Reading mutations in a minibinder for a Streptomyces peptidoglycan binding protein

The surface the binder covers is a patch of beta strands and neighbouring loops, with small, aliphatic, aromatic and charged side chains. It belongs to a peptidoglycan binding protein from Streptomyces, possibly just one domain of it. The 64-residue minibinder meets this patch with its second and third helices.

Target sequence: MASTALAALAALLVTTPGSAAAAPRFASDGYGSSIAAARNADGRLELFGTDSTGGVWHRRQVSPGAGWTGWEKFDGSLTQVAAQTNADGRVELFGVDRTGGVWHRWQTYAGGGWTGWDKFDGALRP

Starting binder: MSKERYEELMEMIAAFYNSTENEQKKRQALNIAQTYAKMYAEAGEEDEELAEIFYEIFMGLIES

Here is the predicted structure of the unmutated complex.
């Protein structure tokens, strides 16, 4: 499974970020870069970002108050992101694509198990 | 100690924000600063790796 293999590689090699993909390049080219953050139910902080090509990345504390994972890549291409923790502790990530489409995905349980991208109905621009 | 590091990076971001004429880079600088402030408040002074992460993010912006 591609998502599991990517997660397993990232999870197994959290201390070796170069094994999955190059570090994101946060720049103003093309898509622009955007950063968001949220706290997991167990207190681990998590950081999300878009790179200069629209790639979406995240990393998180290994445990509350302790080291950070390397960057792990989500699929998709977004120009801006925002994040918030749901009342039940599951982190939710929102983003806007280059055409103005709004997407979201969320943890399926507190601390992990991310869904794929789901698109909000309607249009933000007439 | 990491409070000084936090303040130094925030001052660098503010200086860049005020000096650049690129609106996209201004928005990115503000986004970095706001996110760093939130993360610093939640992580506290002992998370030096957080400071390194945001420093690298900011350096990526100014080198672009």
């Amino acid at each position: 499974m591609a998502s599991t293999a990517l997660a397993a590689l990232a999870a197994l090699l959290v201390t070796t970020p170069g094994s999955a993909a190059a570090a994101p390049r946060f720049a103003s080219d093309g898509y622009g870069s955007s950063i968001a953050a949220a706290r997991n139910a167990d207190g681990r902080l998590e950081l999300f970002g878009t790179d200069s090509t629209g790639g979406v990345w995240h990393r998180r504390q290994v445990s509350p108050g302790a080291g950070w994972t390397g960057w792990e890549k989500f699929d998709g291409s977004l120009t801006q992101v925002a994040a918030q923790t749901n009342a039940d502790g599951r982190v939710e990530l929102f983003g806007v694509d280059r055409t103005g489409g709004v997407w979201h995905r969320w943890q399926t349980y507190a601390g992990g198990g991310w869904t794929g991208w789901d698109k909000f109905d309607g249009a933000l621009r007439p | 100690m990491s409070k000084e590091r936090y303040e130094e990076l925030m001052e660098m971001i503010a200086a860049f924000y005020n000096s650049t004429e690129n609106e996209q880079k201004k928005r990115q600088a503000l986004n970095i600063a706001q996110t760093y402030a939130k993360m610093y408040a939640e992580a506290g002074e002992e998370d030096e790796e957080l400071a390194e992460i945001f420093y690298e993010i900011f350096m990526g912006l100014i080198e672009s």

All structures and outcomes here are computed, not measured, with each binding change reflecting how a model rates the predicted interface. Every variant is made from the running best, initially the starting binder, and compared with it.

Q: What happens with F54A, in the binder's third helix?

A: It is predicted to bind worse. Binder F54 rests against target L47, and with alanine the model cannot place the binder reliably. Removing the ring probably leaves a gap beside that nonpolar side chain.

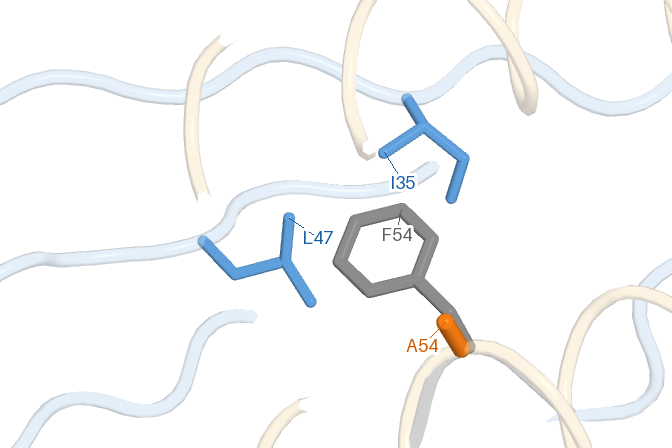
F54A laid onto the earlier pose near target I35 and L47, with the old side chain gray, the new one orange and target residues blue. Dashes in these pictures mark polar contacts in a single prediction; a bond that most other predictions lack is treated as absent in the text.

Q: How does T35S, in the second helix, fare?

A: It ranks worse. Binder T35 hydrogen bonds to the backbone of target I35 and touches target I35 and A36. The variant has no dependable pose. Serine keeps the hydroxyl, so the missing methyl group may matter for filling space or orienting that bond.

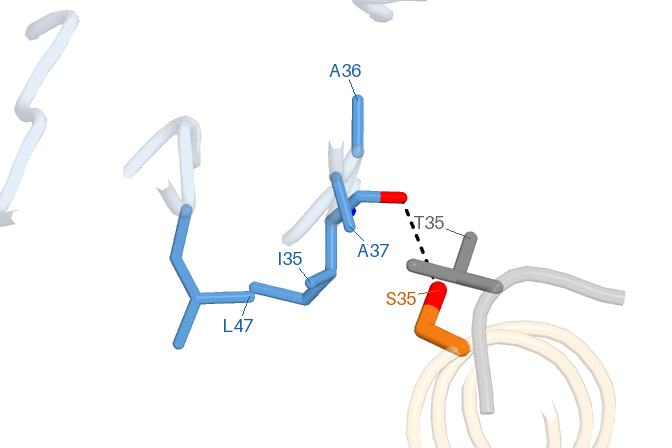
T35S beside target I35, A36, A37 and L47.

Q: What is the effect of Q28L, also in the second helix?

A: The mutation is predicted to be harmful. Binder Q28 hydrogen bonds to the backbone of target A27 and S33 and lies against target S28 and S33. Leucine cannot make those side-chain bonds and presumably offers too little in exchange, though the variant's placement is too uncertain to check.

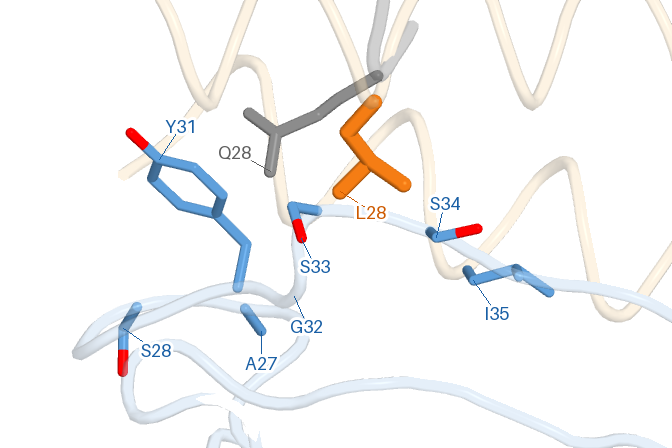
Q28L among target A27, S28, S33 and their neighbours.

Q: How does I53Q, in the third helix, compare?

A: It scores far below the running best. Binder I53 nestles against target R59 and W68, and no convincing complex emerges with glutamine. An indole ring and the hydrocarbon stem of an arginine likely prefer a compact nonpolar partner to an amide.

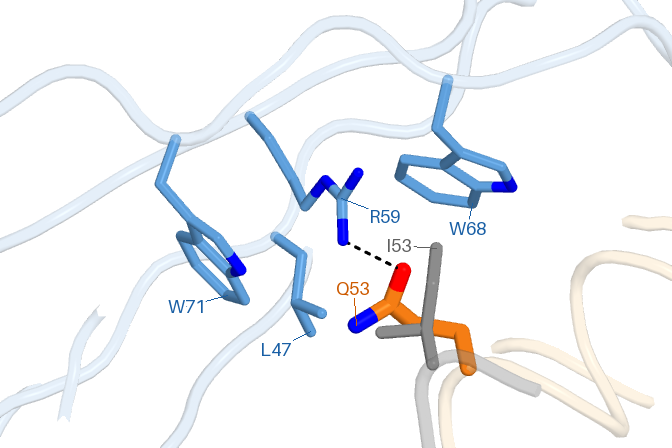
I53Q with target L47, R59, W68 and W71.

Q: What does Q28T do?

A: It is expected to hurt. Threonine is polar but probably too short to reproduce glutamine's bonds to the backbone of target A27 and S33, and its beta branch is less comfortable in a helix. The model leaves the binding mode unresolved.

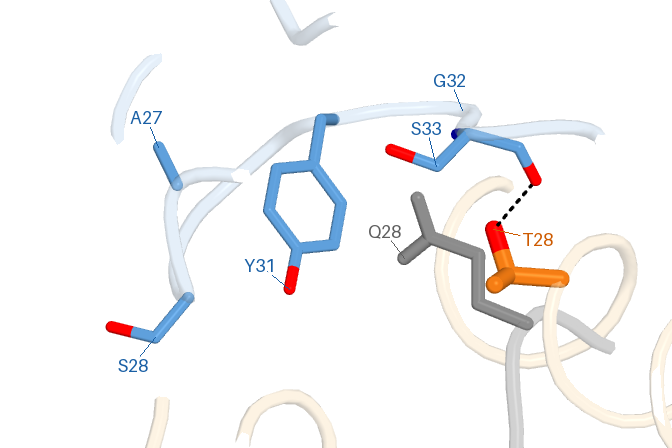
Q28T near target A27, S28, G32 and S33.

Q: Where does F54W rank?

A: It ranks far worse. Tryptophan replaces the phenyl ring next to target L47 with a larger one, and the binder finds no trustworthy position. Since alanine also ranks worse, this site seems to need a particular size and shape.

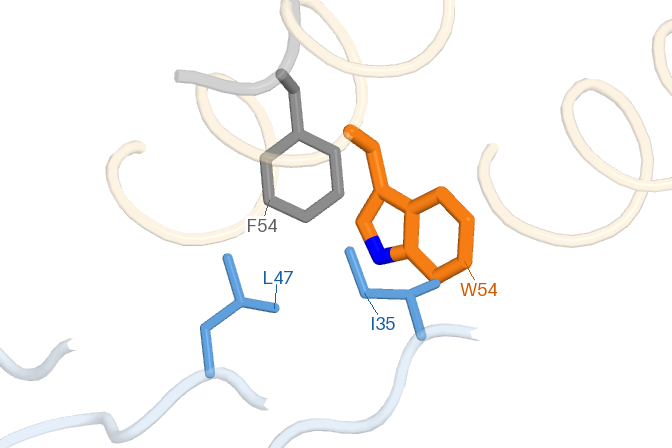
F54W beside target I35 and L47.

Q: What follows from I57Y, further along the third helix?

A: Predicted binding is much worse. Binder I57 sits against target F26 and I35, both nonpolar. Tyrosine adds length and a hydroxyl, which may crowd this spot, but there is no reliable pose to confirm it.

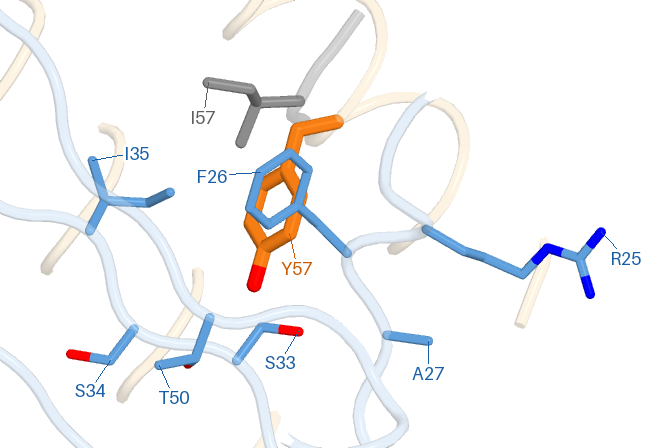
I57Y laid onto the earlier pose near target F26, A27, S33 and I35.

Q: What about L61H, toward the end of that helix?

A: This variant scores far below the running best. Binder L61 forms a backbone-to-backbone hydrogen bond with target F26, and with histidine the docking becomes uncertain. Histidine has the same backbone groups, so that contact does not explain the result. Leucine may help hold the helix end in place.

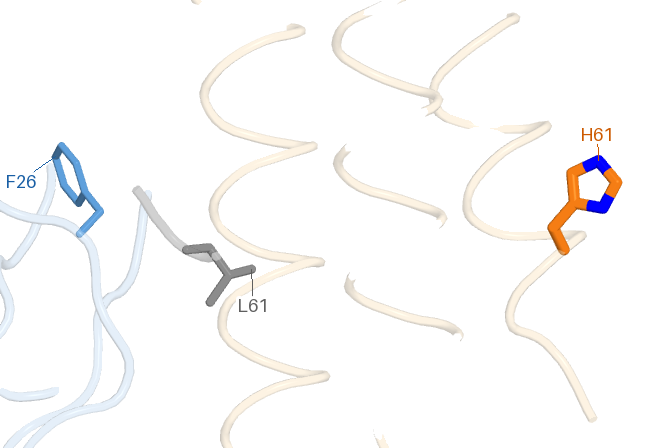
L61H laid onto the earlier pose beside target F26.

Q: How does M39V, in the second helix, turn out?

A: It is predicted to bind better and becomes the running best. Binder M39 touches target A37, L45 and L47, whereas valine meets target L47 and W68. Elsewhere, binder Q28 loses its bond to the backbone of target A27. A shorter, less flexible nonpolar side chain may let the helix settle more comfortably on the strands.

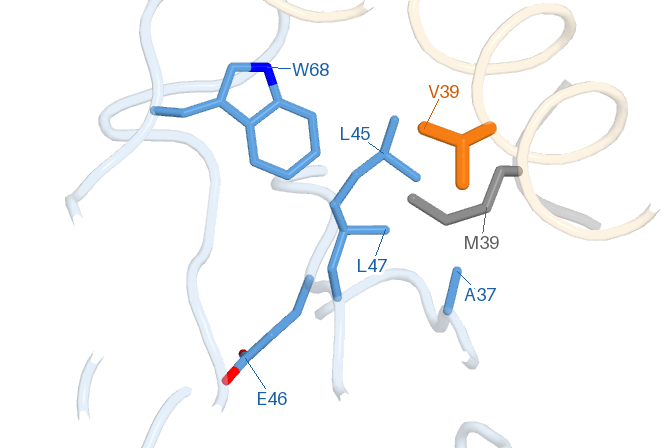
M39V with target A37, L45, L47 and W68.

Q: With M39V carried forward, what does N31E do in the second helix?

A: It is predicted to be harmful. Binder N31 touches target I35 and hydrogen bonds to its backbone. Glutamate retains a bond there and also touches and bonds to target S34, while a backbone hydrogen bond between binder E42 and target R39 disappears. The new contacts do not explain the decline, though a longer, charged side chain may fit poorly against the strand.

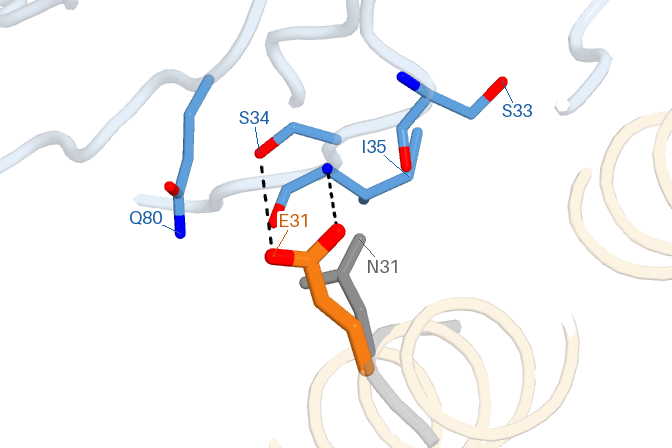
N31E beside target S33, S34, I35 and Q80.

Q: What is the outcome of T35L?

A: It ranks worse. Leucine touches target I35, A36 and A37 but lacks threonine's bond to the I35 backbone, and the pose shifts. Binder R27 now meets target Y31 and binder I32 meets target I35, but binder N31 and K38 lose their bonds to the backbone of target I35 and A37, respectively. Taken with T35S, this suggests the site wants both threonine's hydroxyl and its compact branched shape.

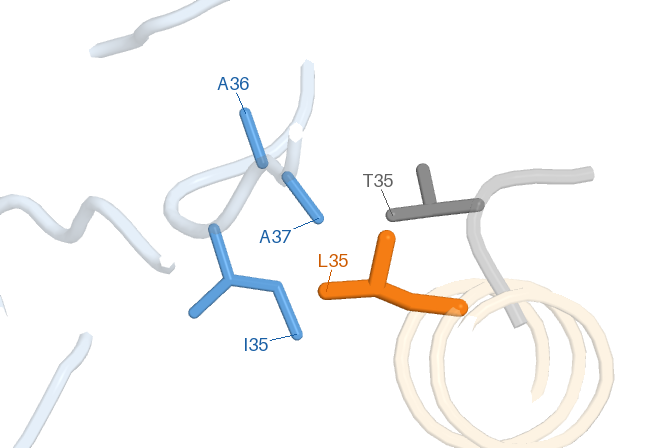
T35L against target I35, A36 and A37.

Q: How does I53R perform?

A: It is expected to hurt greatly. The model cannot settle on an arrangement once arginine replaces the isoleucine lying against target R59 and W68. A positive charge may repel R59, and, as with glutamine, a snug nonpolar contact is probably lost.

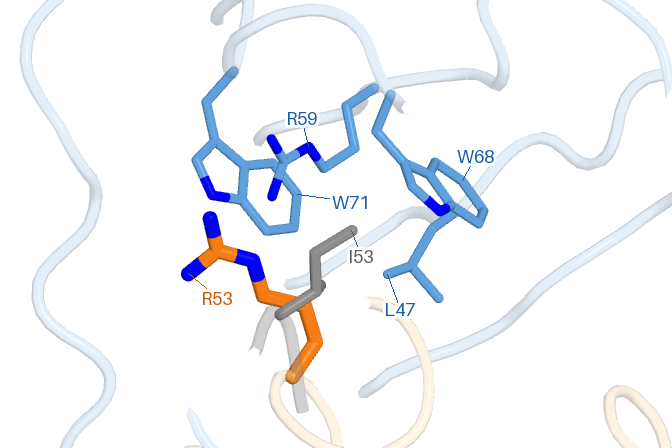
I53R with target L47, R59, W68 and W71.

Q: What comes of A41E, in the second helix?

A: It scores above the running best and takes its place. Neither alanine nor glutamate keeps a steady contact with the target, so the contacts do not explain the gain. An indirect effect on the helix or on overall charge is possible.

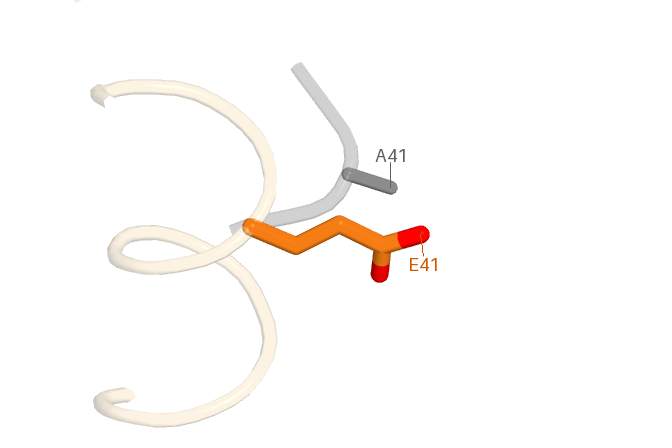
A41E, with no target residue close enough to be drawn.

Q: On the M39V+A41E binder, what does V39W do?

A: The variant is predicted to bind far worse. In the running best, binder V39 only grazes target A37, L45 and L47, and tryptophan yields no credible pose. Light contact need not mean spare room: valine ranks above methionine and far above tryptophan, which suggests a shallow space.

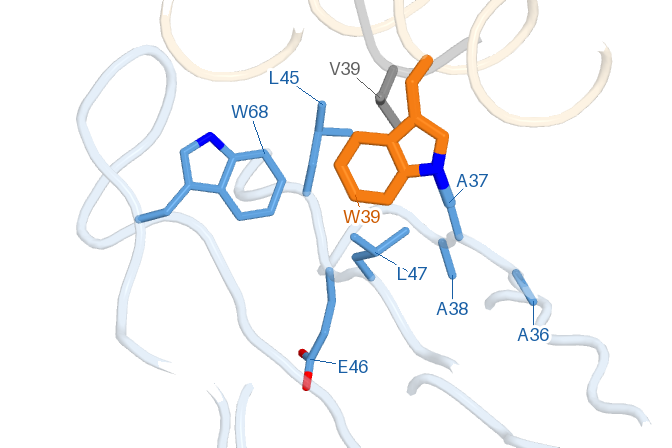
V39W among target A37, L45, L47, W68 and their neighbours.

Q: How is Q28F rated?

A: It is predicted to be helpful and is carried forward. Glutamine at this stage touches target S28 and bonds to the backbone of target S33. Phenylalanine instead lies against target F26, A27 and S33. Binder S64 also gains contact with target D29, while binder D47 loses a close contact with target W68.

A broad, flat ring may cover this loop well enough to repay the lost hydrogen bond, as leucine and threonine apparently do not. Those mutations were made on the starting binder, however, so the comparison is imperfect.

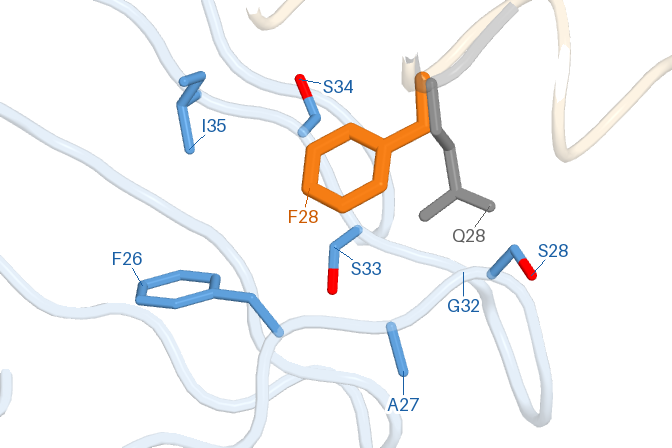
Q28F with target F26, A27, S28 and S33.

Q: On the M39V+A41E+Q28F binder, what is the effect of L50A, in the third helix?

A: It is predicted to be harmless, ranking about level with the running best, which stays in place. Both leucine and alanine touch target W68. The extra bulk seems to add little, perhaps because binder E49 and I53 also cover that ring.

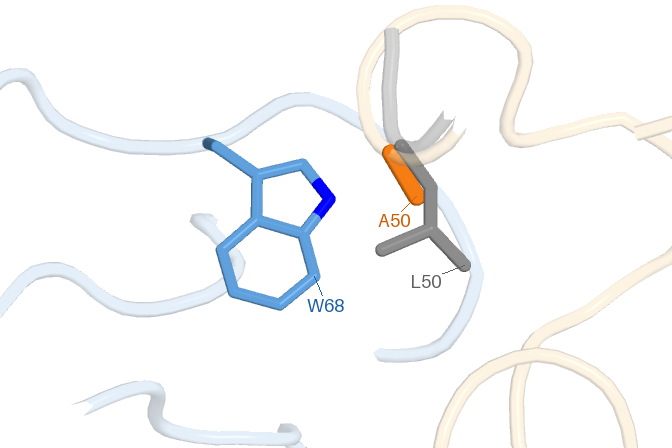
L50A beside target W68.

Q: Where does N31H land?

A: It lands far below the running best in predicted binding. Histidine preserves asparagine's bond to the backbone of target I35 and also presses against that residue, but binder I57 loses its own contact with I35. The ring may disturb the fit of the neighbouring helix. Both replacements for N31 keep a backbone bond yet rank worse, so the small size of asparagine probably matters.

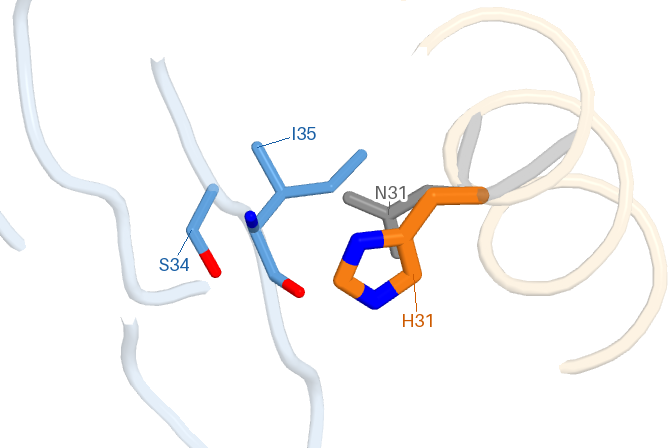
N31H near target S34 and I35, with the old binder laid onto the new pose.

Q: What does E42L, in the second helix, change?

A: The ranking hardly moves, and the running best is retained. Binder E42 forms a salt bridge with target R39 in the starting design, but by now it only leans on target L45. Leucine keeps that contact, touches target R39 and makes a backbone hydrogen bond with it, while binder S64 loses touch with target D29. The negative charge appears dispensable here.

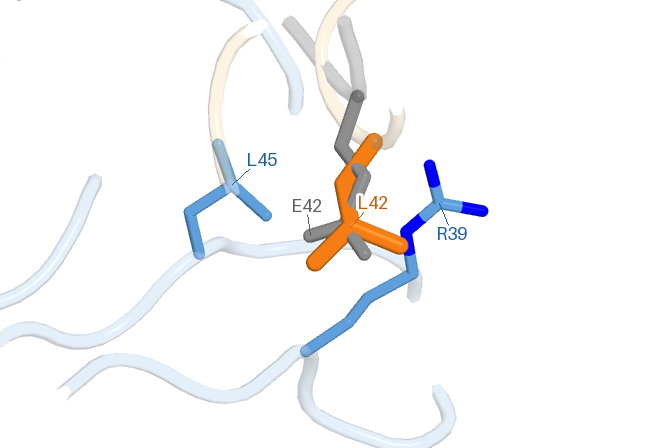
E42L with target R39 and L45.

Q: How does Q24D, early in the second helix, fare?

A: It is expected neither to help nor to hurt much, and is not kept. Binder Q24 just brushes target S28 and G32, and aspartate brushes only S28. Binder D47 gains a hydrogen bond to target Q61, while binder S64 loses contact with target D29. Such light contact at the rim probably leaves little to gain or lose.

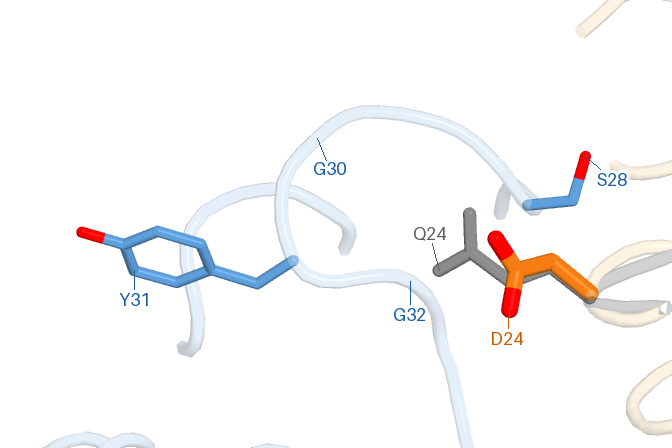
Q24D near target S28, G30, Y31 and G32.

The best design overall is Q28F+M39V+A41E. It ranks far better than the starting binder, and its interface is predicted with confidence.

Final binder: MSKERYEELMEMIAAFYNSTENEQKKRFALNIAQTYAKVYEEAGEEDEELAEIFYEIFMGLIES

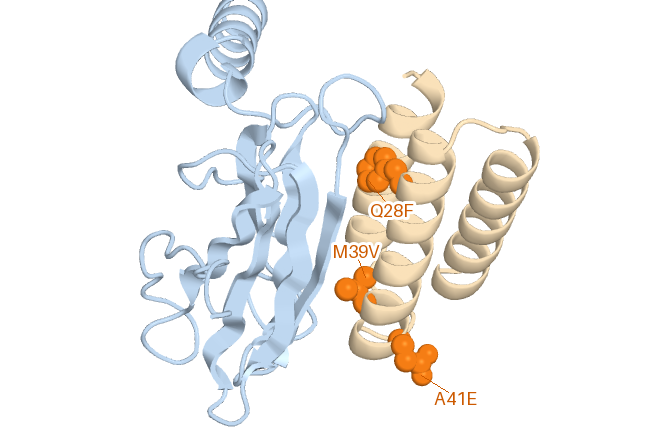
The final complex, with the target pale blue, the binder pale orange and the side chains of Q28F+M39V+A41E as orange spheres.

For this target, the predictions favor a closely fitted nonpolar centre. Binder I53 lies against target R59 and W68, binder F54 against target I35 and L47, and binder I57 against target F26 and I35. Keep branched aliphatic side chains at binder 53 and 57, and phenylalanine at 54. Binder 39 does best with a small nonpolar residue, valine, and binder 28 with a phenyl ring over the target loop around F26, A27 and S33.

The predictions also favor compact polar side chains along the target's exposed strand backbone, with binder N31 and T35 both bonding to target I35. The final model includes a bond from binder K38 to the backbone of target A37 and a salt bridge from binder E49 to target R59, although neither binder residue is tested by mutation. Leucine at binder 61 and glutamate at 41 are preferred for reasons the contacts leave unclear, while binder 24, 42 and 50 tolerate the substitutions tried.

The changes to avoid, by these predictions, are bulkier side chains at binder 31, 35, 39, 54 and 57, smaller ones at 35 and 54, polar or positive ones at 53, leucine or threonine at 28, and histidine at 61.